The target was peptidoglycan-recognition protein SD-like isoform X3 from Macrosteles quadrilineatus, possibly a single domain of it. The site comprised a helix bearing aromatic and acidic side chains, neighbouring strands and loops, and the N-terminal tail.

Target sequence: MPQQKIPPEVNVISRTEWGALPPRGDVEPVTHPLEKVFITMDTASHPCYDKETCLGIVADLQKRHMTNDGAPDIRYNFLVGGDGNVYEGRGWHQKPQLAKEEKYFEDKSLDIAYIGTYEEDEEHLPVWELADVVYALMRDGERMNYLIFNEKHFTIQ

Starting nanobody (VHH): QVQLVESGGGSVQAGGSLRLSCAASGSTSSIKAMGWFRQAPGKEREGVAALTVKGGRTYYADSVKGRFTVSLDNAKNTVYLQMNSLKPEDTALYYCAAADSDLLISGSGGFFSYWGQGTQVTVSA

Structure prediction before any mutation:
Amino acid sequence: MPQQKIPPEVNVISRTEWGALPPRGDVEPVTHPLEKVFITMDTASHPCYDKETCLGIVADLQKRHMTNDGAPDIRYNFLVGGDGNVYEGRGWHQKPQLAKEEKYFEDKSLDIAYIGTYEEDEEHLPVWELADVVYALMRDGERMNYLIFNEKHFTIQ
Amino acid sequence: QVQLVESGGGSVQAGGSLRLSCAASGSTSSIKAMGWFRQAPGKEREGVAALTVKGGRTYYADSVKGRFTVSLDNAKNTVYLQMNSLKPEDTALYYCAAADSDLLISGSGGFFSYWGQGTQVTVSA
Repeated sequence: MPQQKIPPEVNVISRTEWGALPPRGDVEPVTHPLEKVFITMDTASHPCYDKETCLGIVADLQKRHMTNDGAPDIRYNFLVGGDGNVYEGRGWHQKPQLAKEEKYFEDKSLDIAYIGTYEEDEEHLPVWELADVVYALMRDGERMNYLIFNEKHFTIQ
Repeated sequence: QVQLVESGGGSVQAGGSLRLSCAASGSTSSIKAMGWFRQAPGKEREGVAALTVKGGRTYYADSVKGRFTVSLDNAKNTVYLQMNSLKPEDTALYYCAAADSDLLISGSGGFFSYWGQGTQVTVSA
């Protein structure tokens, strides 16, 4: 049986770099390690294929979540763009704000969102390379003891 | 429990073709995706091609697009890799893999749970 490869390096774009507003209220912390990962496709945004476009979308999502949804901050822990970058949302240490039907799991979950929905095409990163970015982020979390990475405990939404 | 058995490997001259097969047995109803990975000497394992069982969506590494075709015979729980226009750089140990989710098909194989033992493909110049 072949061993899984060390995942590629993940590039994380900080809240400062994408221009995050400070949270409007308290975002509750989590206790590590987290046990569940949600993978969310954010259909309220559109795909982005370069950093400049992705930065703008992440900033707009934060504003919309805070204004329209009454959230204290962007709802996701991390976001992944079609440019191959990870964008820091709430990060490793705060609860995500999950969909209503999943709120029961907020205190033990990480929520990673794709910015929009992606289809395979020849001009952009292959979708399965974006899944590698998600895998790399989760392995970083495991190495830092923030996440228990076990395929049996992994949940994709 | 799922078992995967590859066949069809061998030696071929550059420009030639081979067809790999991978038969799945056991608890196959849990399989949502299947794919092919390869590892050449001194290189990291890489995804070659994969597909989803439902919907038949396919994924290919850039290095094989247009030359390799992945397909599935659902009735036989068998995935195939048709390899055309083979090059020496395609020489590798080829692994079949299966996943119990089709939501994250990763080229590194990170979300694949079941693996075959591999079949050698050697392409001479």

All structures and effects on binding were computed, so they are plausible estimates rather than measurements. Numbering is sequential along each chain, not by an antibody scheme.

Initially, CDR3 supplied most of the interface. Its Leu104 lay among target Ile39, Tyr114, Ala131, Val134 and Phe154, and its Phe111 against target Val134, Tyr135, Met138 and Phe149. Binder Gly107 and Ser108 hydrogen-bonded to the target helix, CDR2 covered target Val127 and Trp128, and the framework met the tail. This design was the first running best, and all mutations were in the binder.

In this binder, G107V+S113G reduced predicted binding. Val107 kept the backbone hydrogen bonds to target Trp128 and Asp132 and added packing against Trp128, while Gly113 only grazed the target. The added contacts did not explain the decline, although a branched side chain or an extra glycine may have disfavoured the bound shape of CDR3.

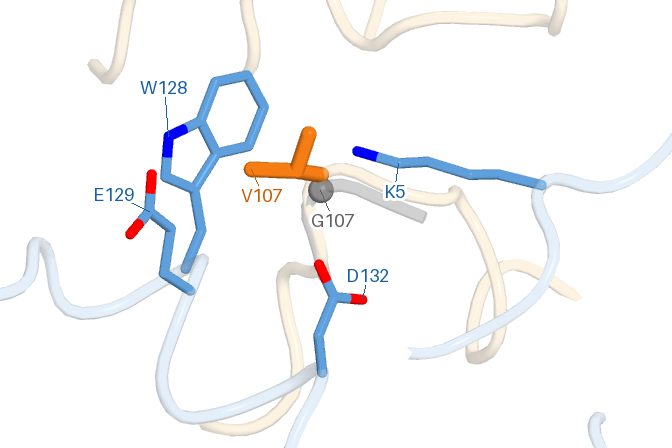
G107V near target Trp128, Glu129 and Asp132, with the old side chain in gray, the new in orange and target residues in blue. Only one of the repeated predictions is pictured each time, with dashes for its possible hydrogen bonds; a bond that most other predictions lack is treated as absent in the text.

For the G107H+G110R variant, computed affinity declined sharply. Gly107 had bonded to the helix and Gly110 had brushed target Tyr135. Two bulky replacements may have been hard to accommodate there, but the variant could not be placed reliably on the target.

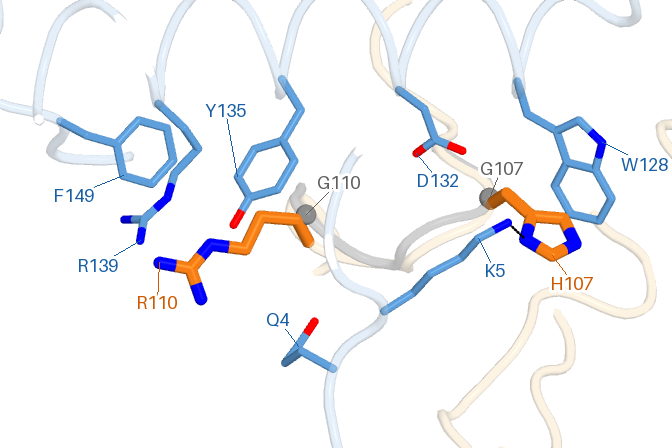
G107H+G110R with target Trp128, Asp132, Tyr135 and Arg139.

When L103F+S108T+F111L+S113G was applied, modelled binding weakened greatly. Phe103 gained contact with target Met41 and Phe154, and Thr108 preserved the hydrogen bonds to target Asp132. However, the smaller Leu111 no longer reached target Val134, and binder Ala50 left target Trp128. Poorer coverage of the helix was one possible cause.

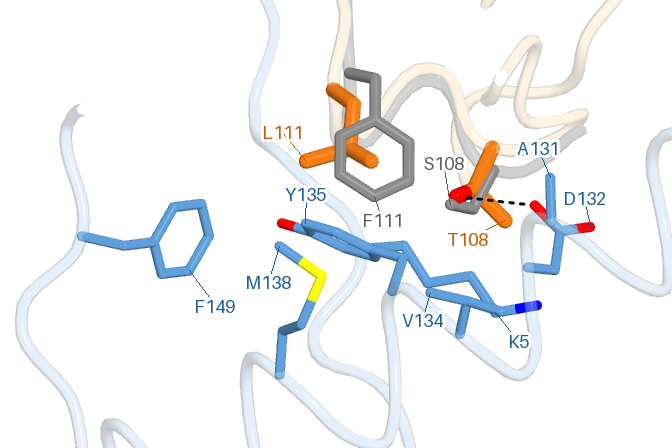
S108T+F111L with target Asp132, Val134, Tyr135, Met138 and Phe149.

Next to the running best, the I105F+G109A variant was predicted to bind far worse. Ile105 had lightly touched target Trp128 and Ala131, and Gly109 had lacked a stable partner. No dependable complex emerged, so crowding within this stretch of CDR3 remained a conjecture.

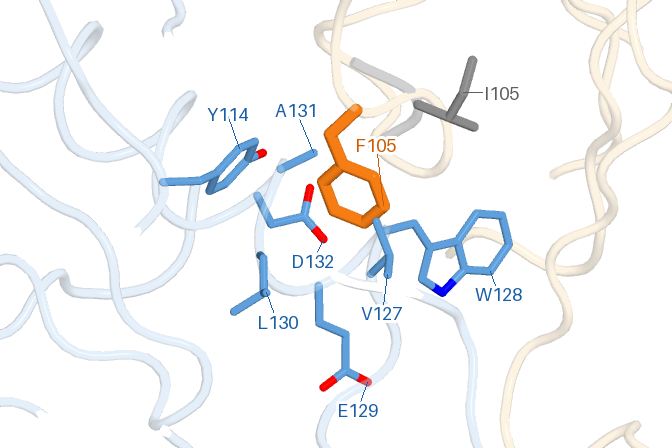
I105F, laid onto the earlier design's pose, near target Trp128 and Ala131.

What R57K+S101G+F112I+S113P did to expected binding was reduce it severely. Arg57 in CDR2 had skimmed target Tyr118, Glu119 and Glu120, and the three CDR3 residues had made no lasting contact. The variant's placement was uncertain; glycine, proline or the loss of an aromatic ring may have altered the loop's own structure.

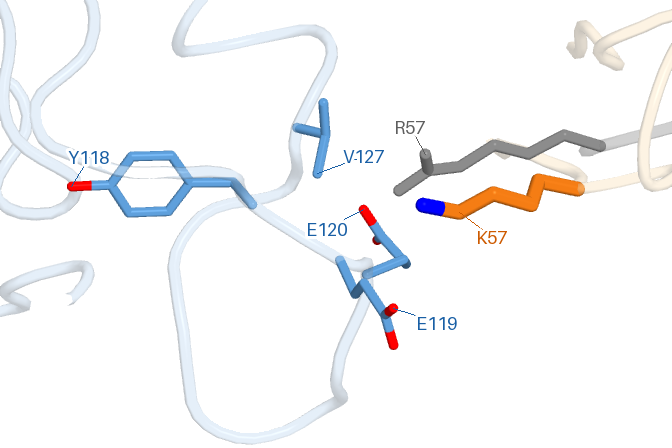
R57K with target Tyr118, Glu119 and Glu120.

Upon R57H+G107K, the complex was predicted to form more readily, and this variant became the running best. Lys107 retained the backbone hydrogen bonds, lay against target Trp128 and formed a salt bridge with target Glu129. Lysine plausibly suited this spot because its methylene chain can cover an aromatic ring while its amine reaches a carboxylate. His57 had no steady partner. Elsewhere, binder Glu44 gained a salt bridge to target Lys5, and binder Leu103 met target Ile39 and Met41.

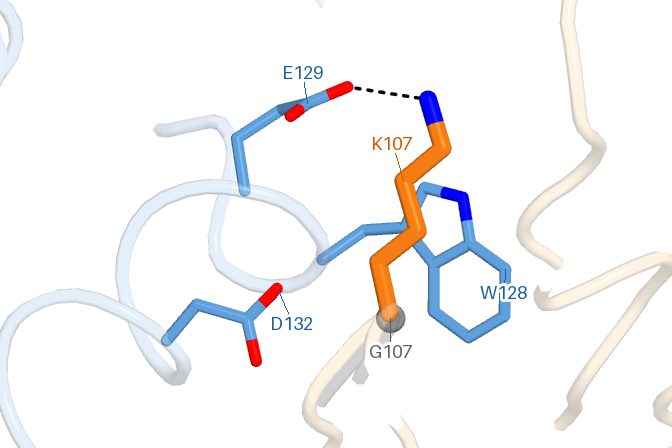
G107K with target Trp128, Glu129 and Asp132.

In this binder, Y59W+S101T+D102N+S113N lowered predicted binding. Trp59 in CDR2 touched target Val127 as well as Trp128, but Thr101 lost contact with target Ile156, and Asn102 lost a backbone hydrogen bond to target Tyr118. Asn113 made no stable contact, and binder Leu103 left target Ile39 and Met41. The CDR3 losses may have outweighed the larger ring.

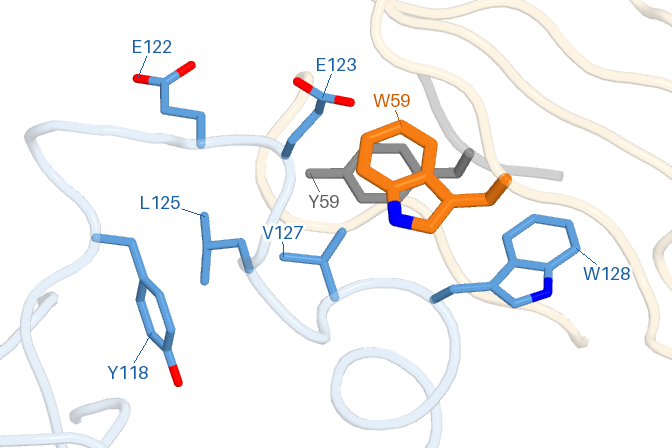
Y59W with target Tyr118, Val127 and Trp128.

For the S106N+S108G+G109M+F111P variant, expected affinity fell steeply, and no trustworthy arrangement was found. The mutations removed both the Ser108 hydroxyl that had bonded to target Asp132 and the Phe111 ring that had covered the patch around target Tyr135. Either loss could have mattered, as could added bulk at position 109 or at 106, beside target Ala131.

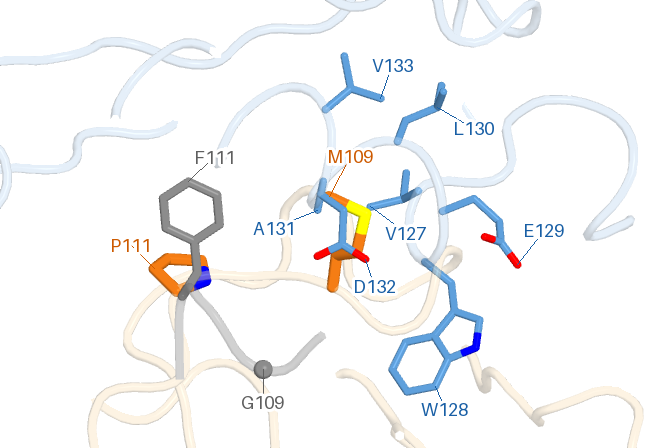
G109M+F111P, laid onto the earlier design's pose, with target Val127 through Val133.

When H57R+S113D was applied, predicted binding strengthened, and both mutations were carried forward. Neither the restored Arg57 nor Asp113 contacted the target steadily. Binder Lys107 added packing against target Glu129, Phe111 reached target Lys152, and Leu103 traded target Ile39, Met41 and Tyr114 for Phe154. Because Ser113 had grazed target Lys152, aspartate may have offered a loose electrostatic attraction, though no salt bridge appeared.

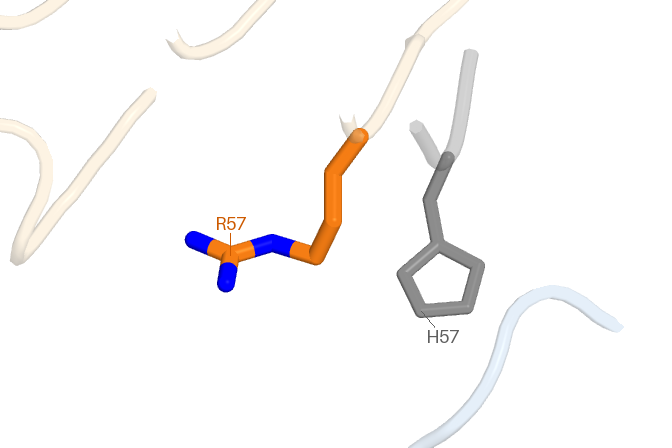
H57R, with no target residue close enough to be drawn.

Next to the running best, the V53T+D100S+S101N+L103I variant was computed to bind better, and so replaced it. Asn101 gained contact with target Phe154, whereas Ile103 gave up that ring and only brushed target Met41. Positions 53 in CDR2 and 100 in CDR3 remained without steady partners. This exchange did not clearly explain the gain, and no single mutation could be credited.

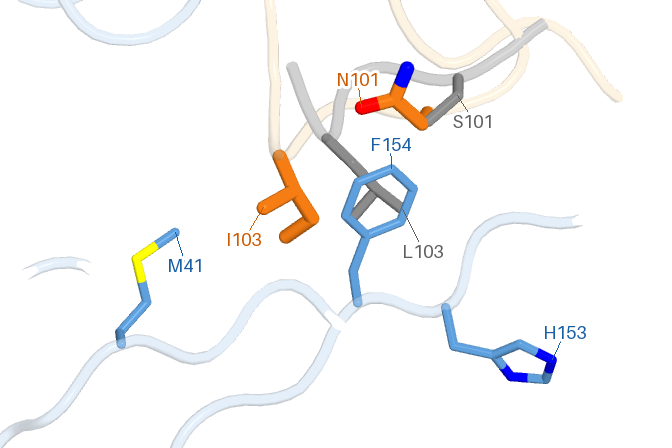
S101N+L103I with target Met41, His153 and Phe154.

What N101M+G110Y did to modelled binding was reduce it. Tyr110 made broad new contact with target Gln4, Lys5, Pro7, Asp132 and Tyr135. Meanwhile, Met101 met target Lys152 instead of Phe154, and binder Ser106 lost its packing against target Asp132. The new surface apparently did not compensate for disturbing the existing fit.

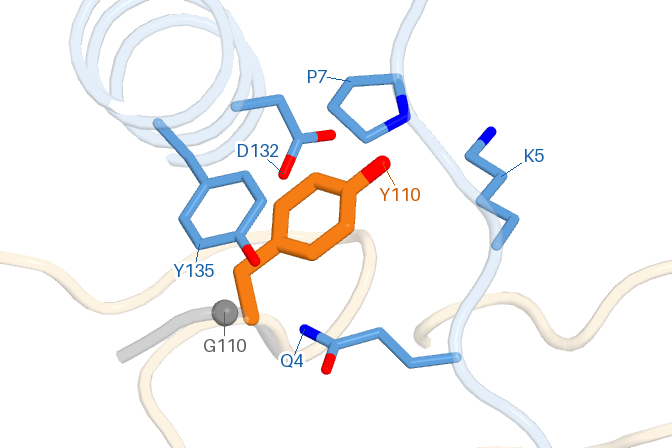
G110Y with target Gln4, Lys5, Pro7, Asp132 and Tyr135.

Upon L104I+K107L, the complex was expected to form far less readily. Ile104 kept leucine's hydrophobic partners and added target Met41 and Ala131. Leu107 still touched target Trp128, but lost the salt bridge to Glu129 and the backbone hydrogen bonds to Trp128 and Asp132. These polar losses seemed the likelier cause, although binder Ala50 and Phe111 also lost contacts.

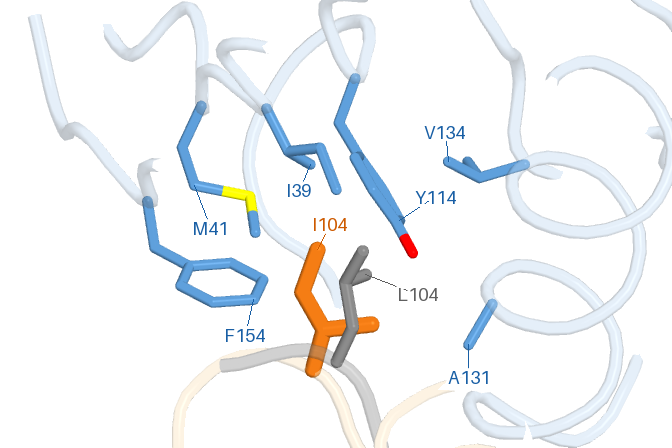
L104I with target Ile39, Met41, Tyr114, Ala131 and Phe154.

In this binder, N101W+S106M greatly reduced predicted binding. Asn101 had rested against target Phe154, and Ser106 against target Ala131 and Asp132. The much larger replacements may not have fitted, but the complex was too uncertain to confirm this.

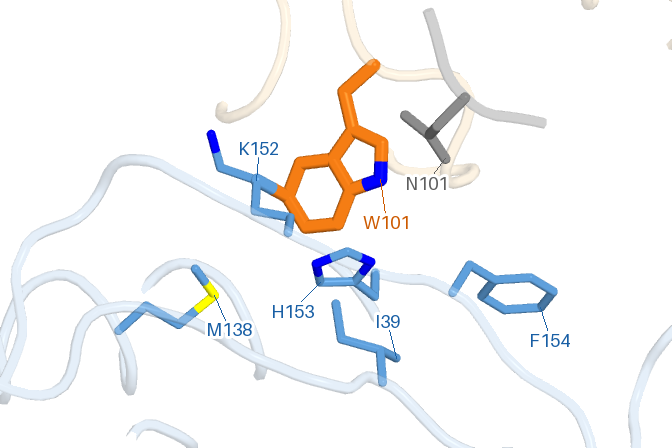
N101W with target Ile39, Met138, Lys152 and Phe154.

For the I105T+K107F variant, computed affinity dropped markedly, and the nanobody had no well-defined position. Phenylalanine could not reproduce lysine's salt bridge to target Glu129, and threonine offered less hydrophobic surface near target Trp128 and Ala131. Either might have contributed.

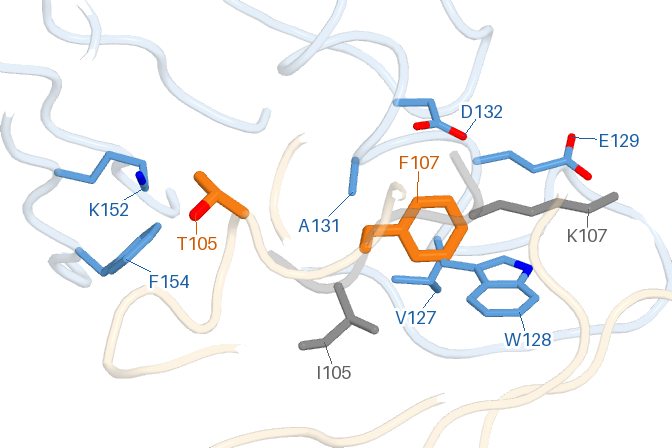
I105T+K107F, laid onto the earlier design's pose, with target Trp128, Glu129, Ala131 and Asp132.

When G110R+F111Y was applied, modelled binding weakened greatly. Arg110 lay against target Tyr135 and Phe149 but approached target Arg139, suggesting charge repulsion. Tyr111 exchanged target Val134, Met138 and Lys152 for Glu151 and Phe154, perhaps because its hydroxyl suited the hydrophobic patch poorly.

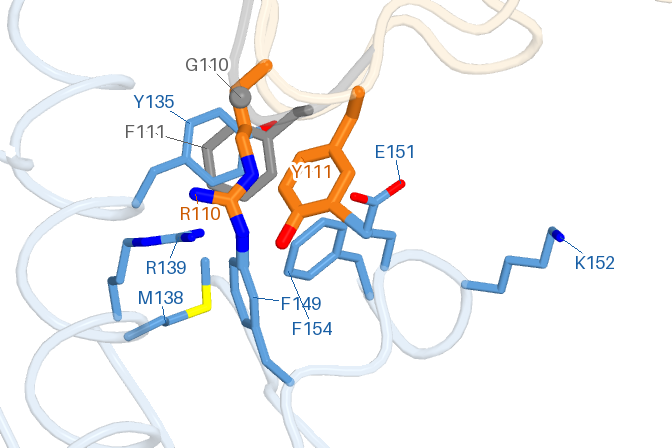
G110R+F111Y with target Tyr135, Met138, Arg139 and Phe149.

Next to the running best, the Y59F+K107R variant was predicted to bind about equally well, and it was not carried forward. Arg107 reproduced all of lysine's contacts, including the salt bridge to target Glu129, consistent with a preference for a long, positive side chain. Phe59 kept target Trp128 but lost Val127.

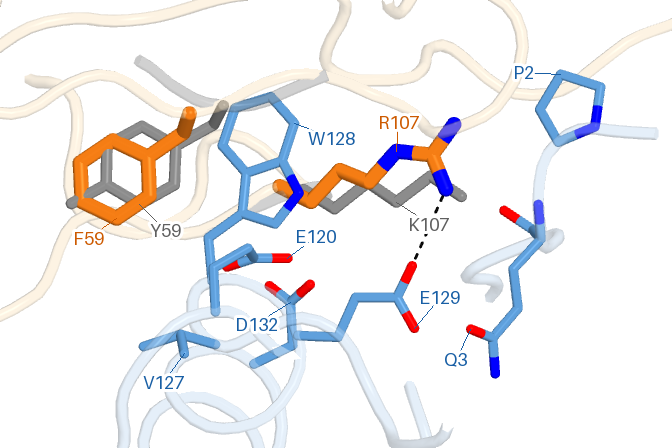
Y59F+K107R with target Val127, Trp128, Glu129 and Asp132.

The best design overall carried V53T+D100S+S101N+L103I+G107K+S113D. It was predicted to bind far better than the starting nanobody, with a confidently modelled interface.

Final sequence: QVQLVESGGGSVQAGGSLRLSCAASGSTSSIKAMGWFRQAPGKEREGVAALTTKGGRTYYADSVKGRFTVSLDNAKNTVYLQMNSLKPEDTALYYCAAASNDILISKSGGFFDYWGQGTQVTVSA

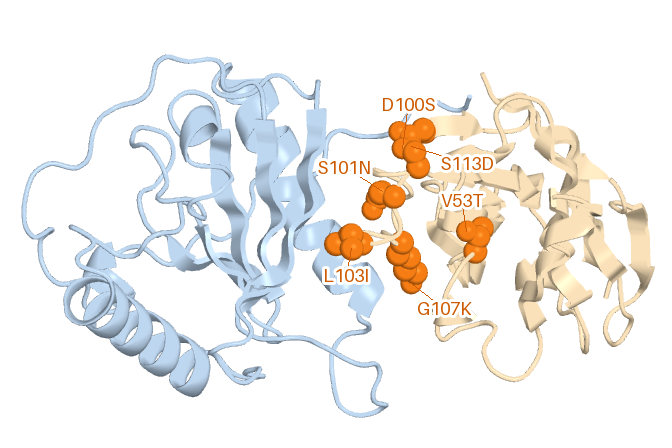
The final complex, with the target in pale blue, the binder in pale orange and side chains that differ from the start as orange spheres.

Overall, the predictions favoured a CDR3 that combined hydrophobic anchors with polar bonds to the target helix. The anchors were binder Leu104, against target Ile39, Tyr114 and Phe154, and binder Phe111, against target Val134, Tyr135, Met138 and Phe149. Between them, the preferred designs had a small serine at 106, lysine or arginine at 107 to span target Trp128 and Glu129, and a serine at 108 bonded to target Asp132. An aromatic residue at binder position 59 covered Trp128, while the framework held the target's tail. Binder Asn101 and Asp113 accompanied gains but were never tested alone.

The predictions disfavoured variants with uncharged replacements for Lys107, larger residues at binder positions 106, 109 or 110, a positive charge near target Arg139, or substitutions of Phe111. Because every variant combined mutations, each of these preferences remained an inference, and extra contacts alone were a poor guide to predicted binding.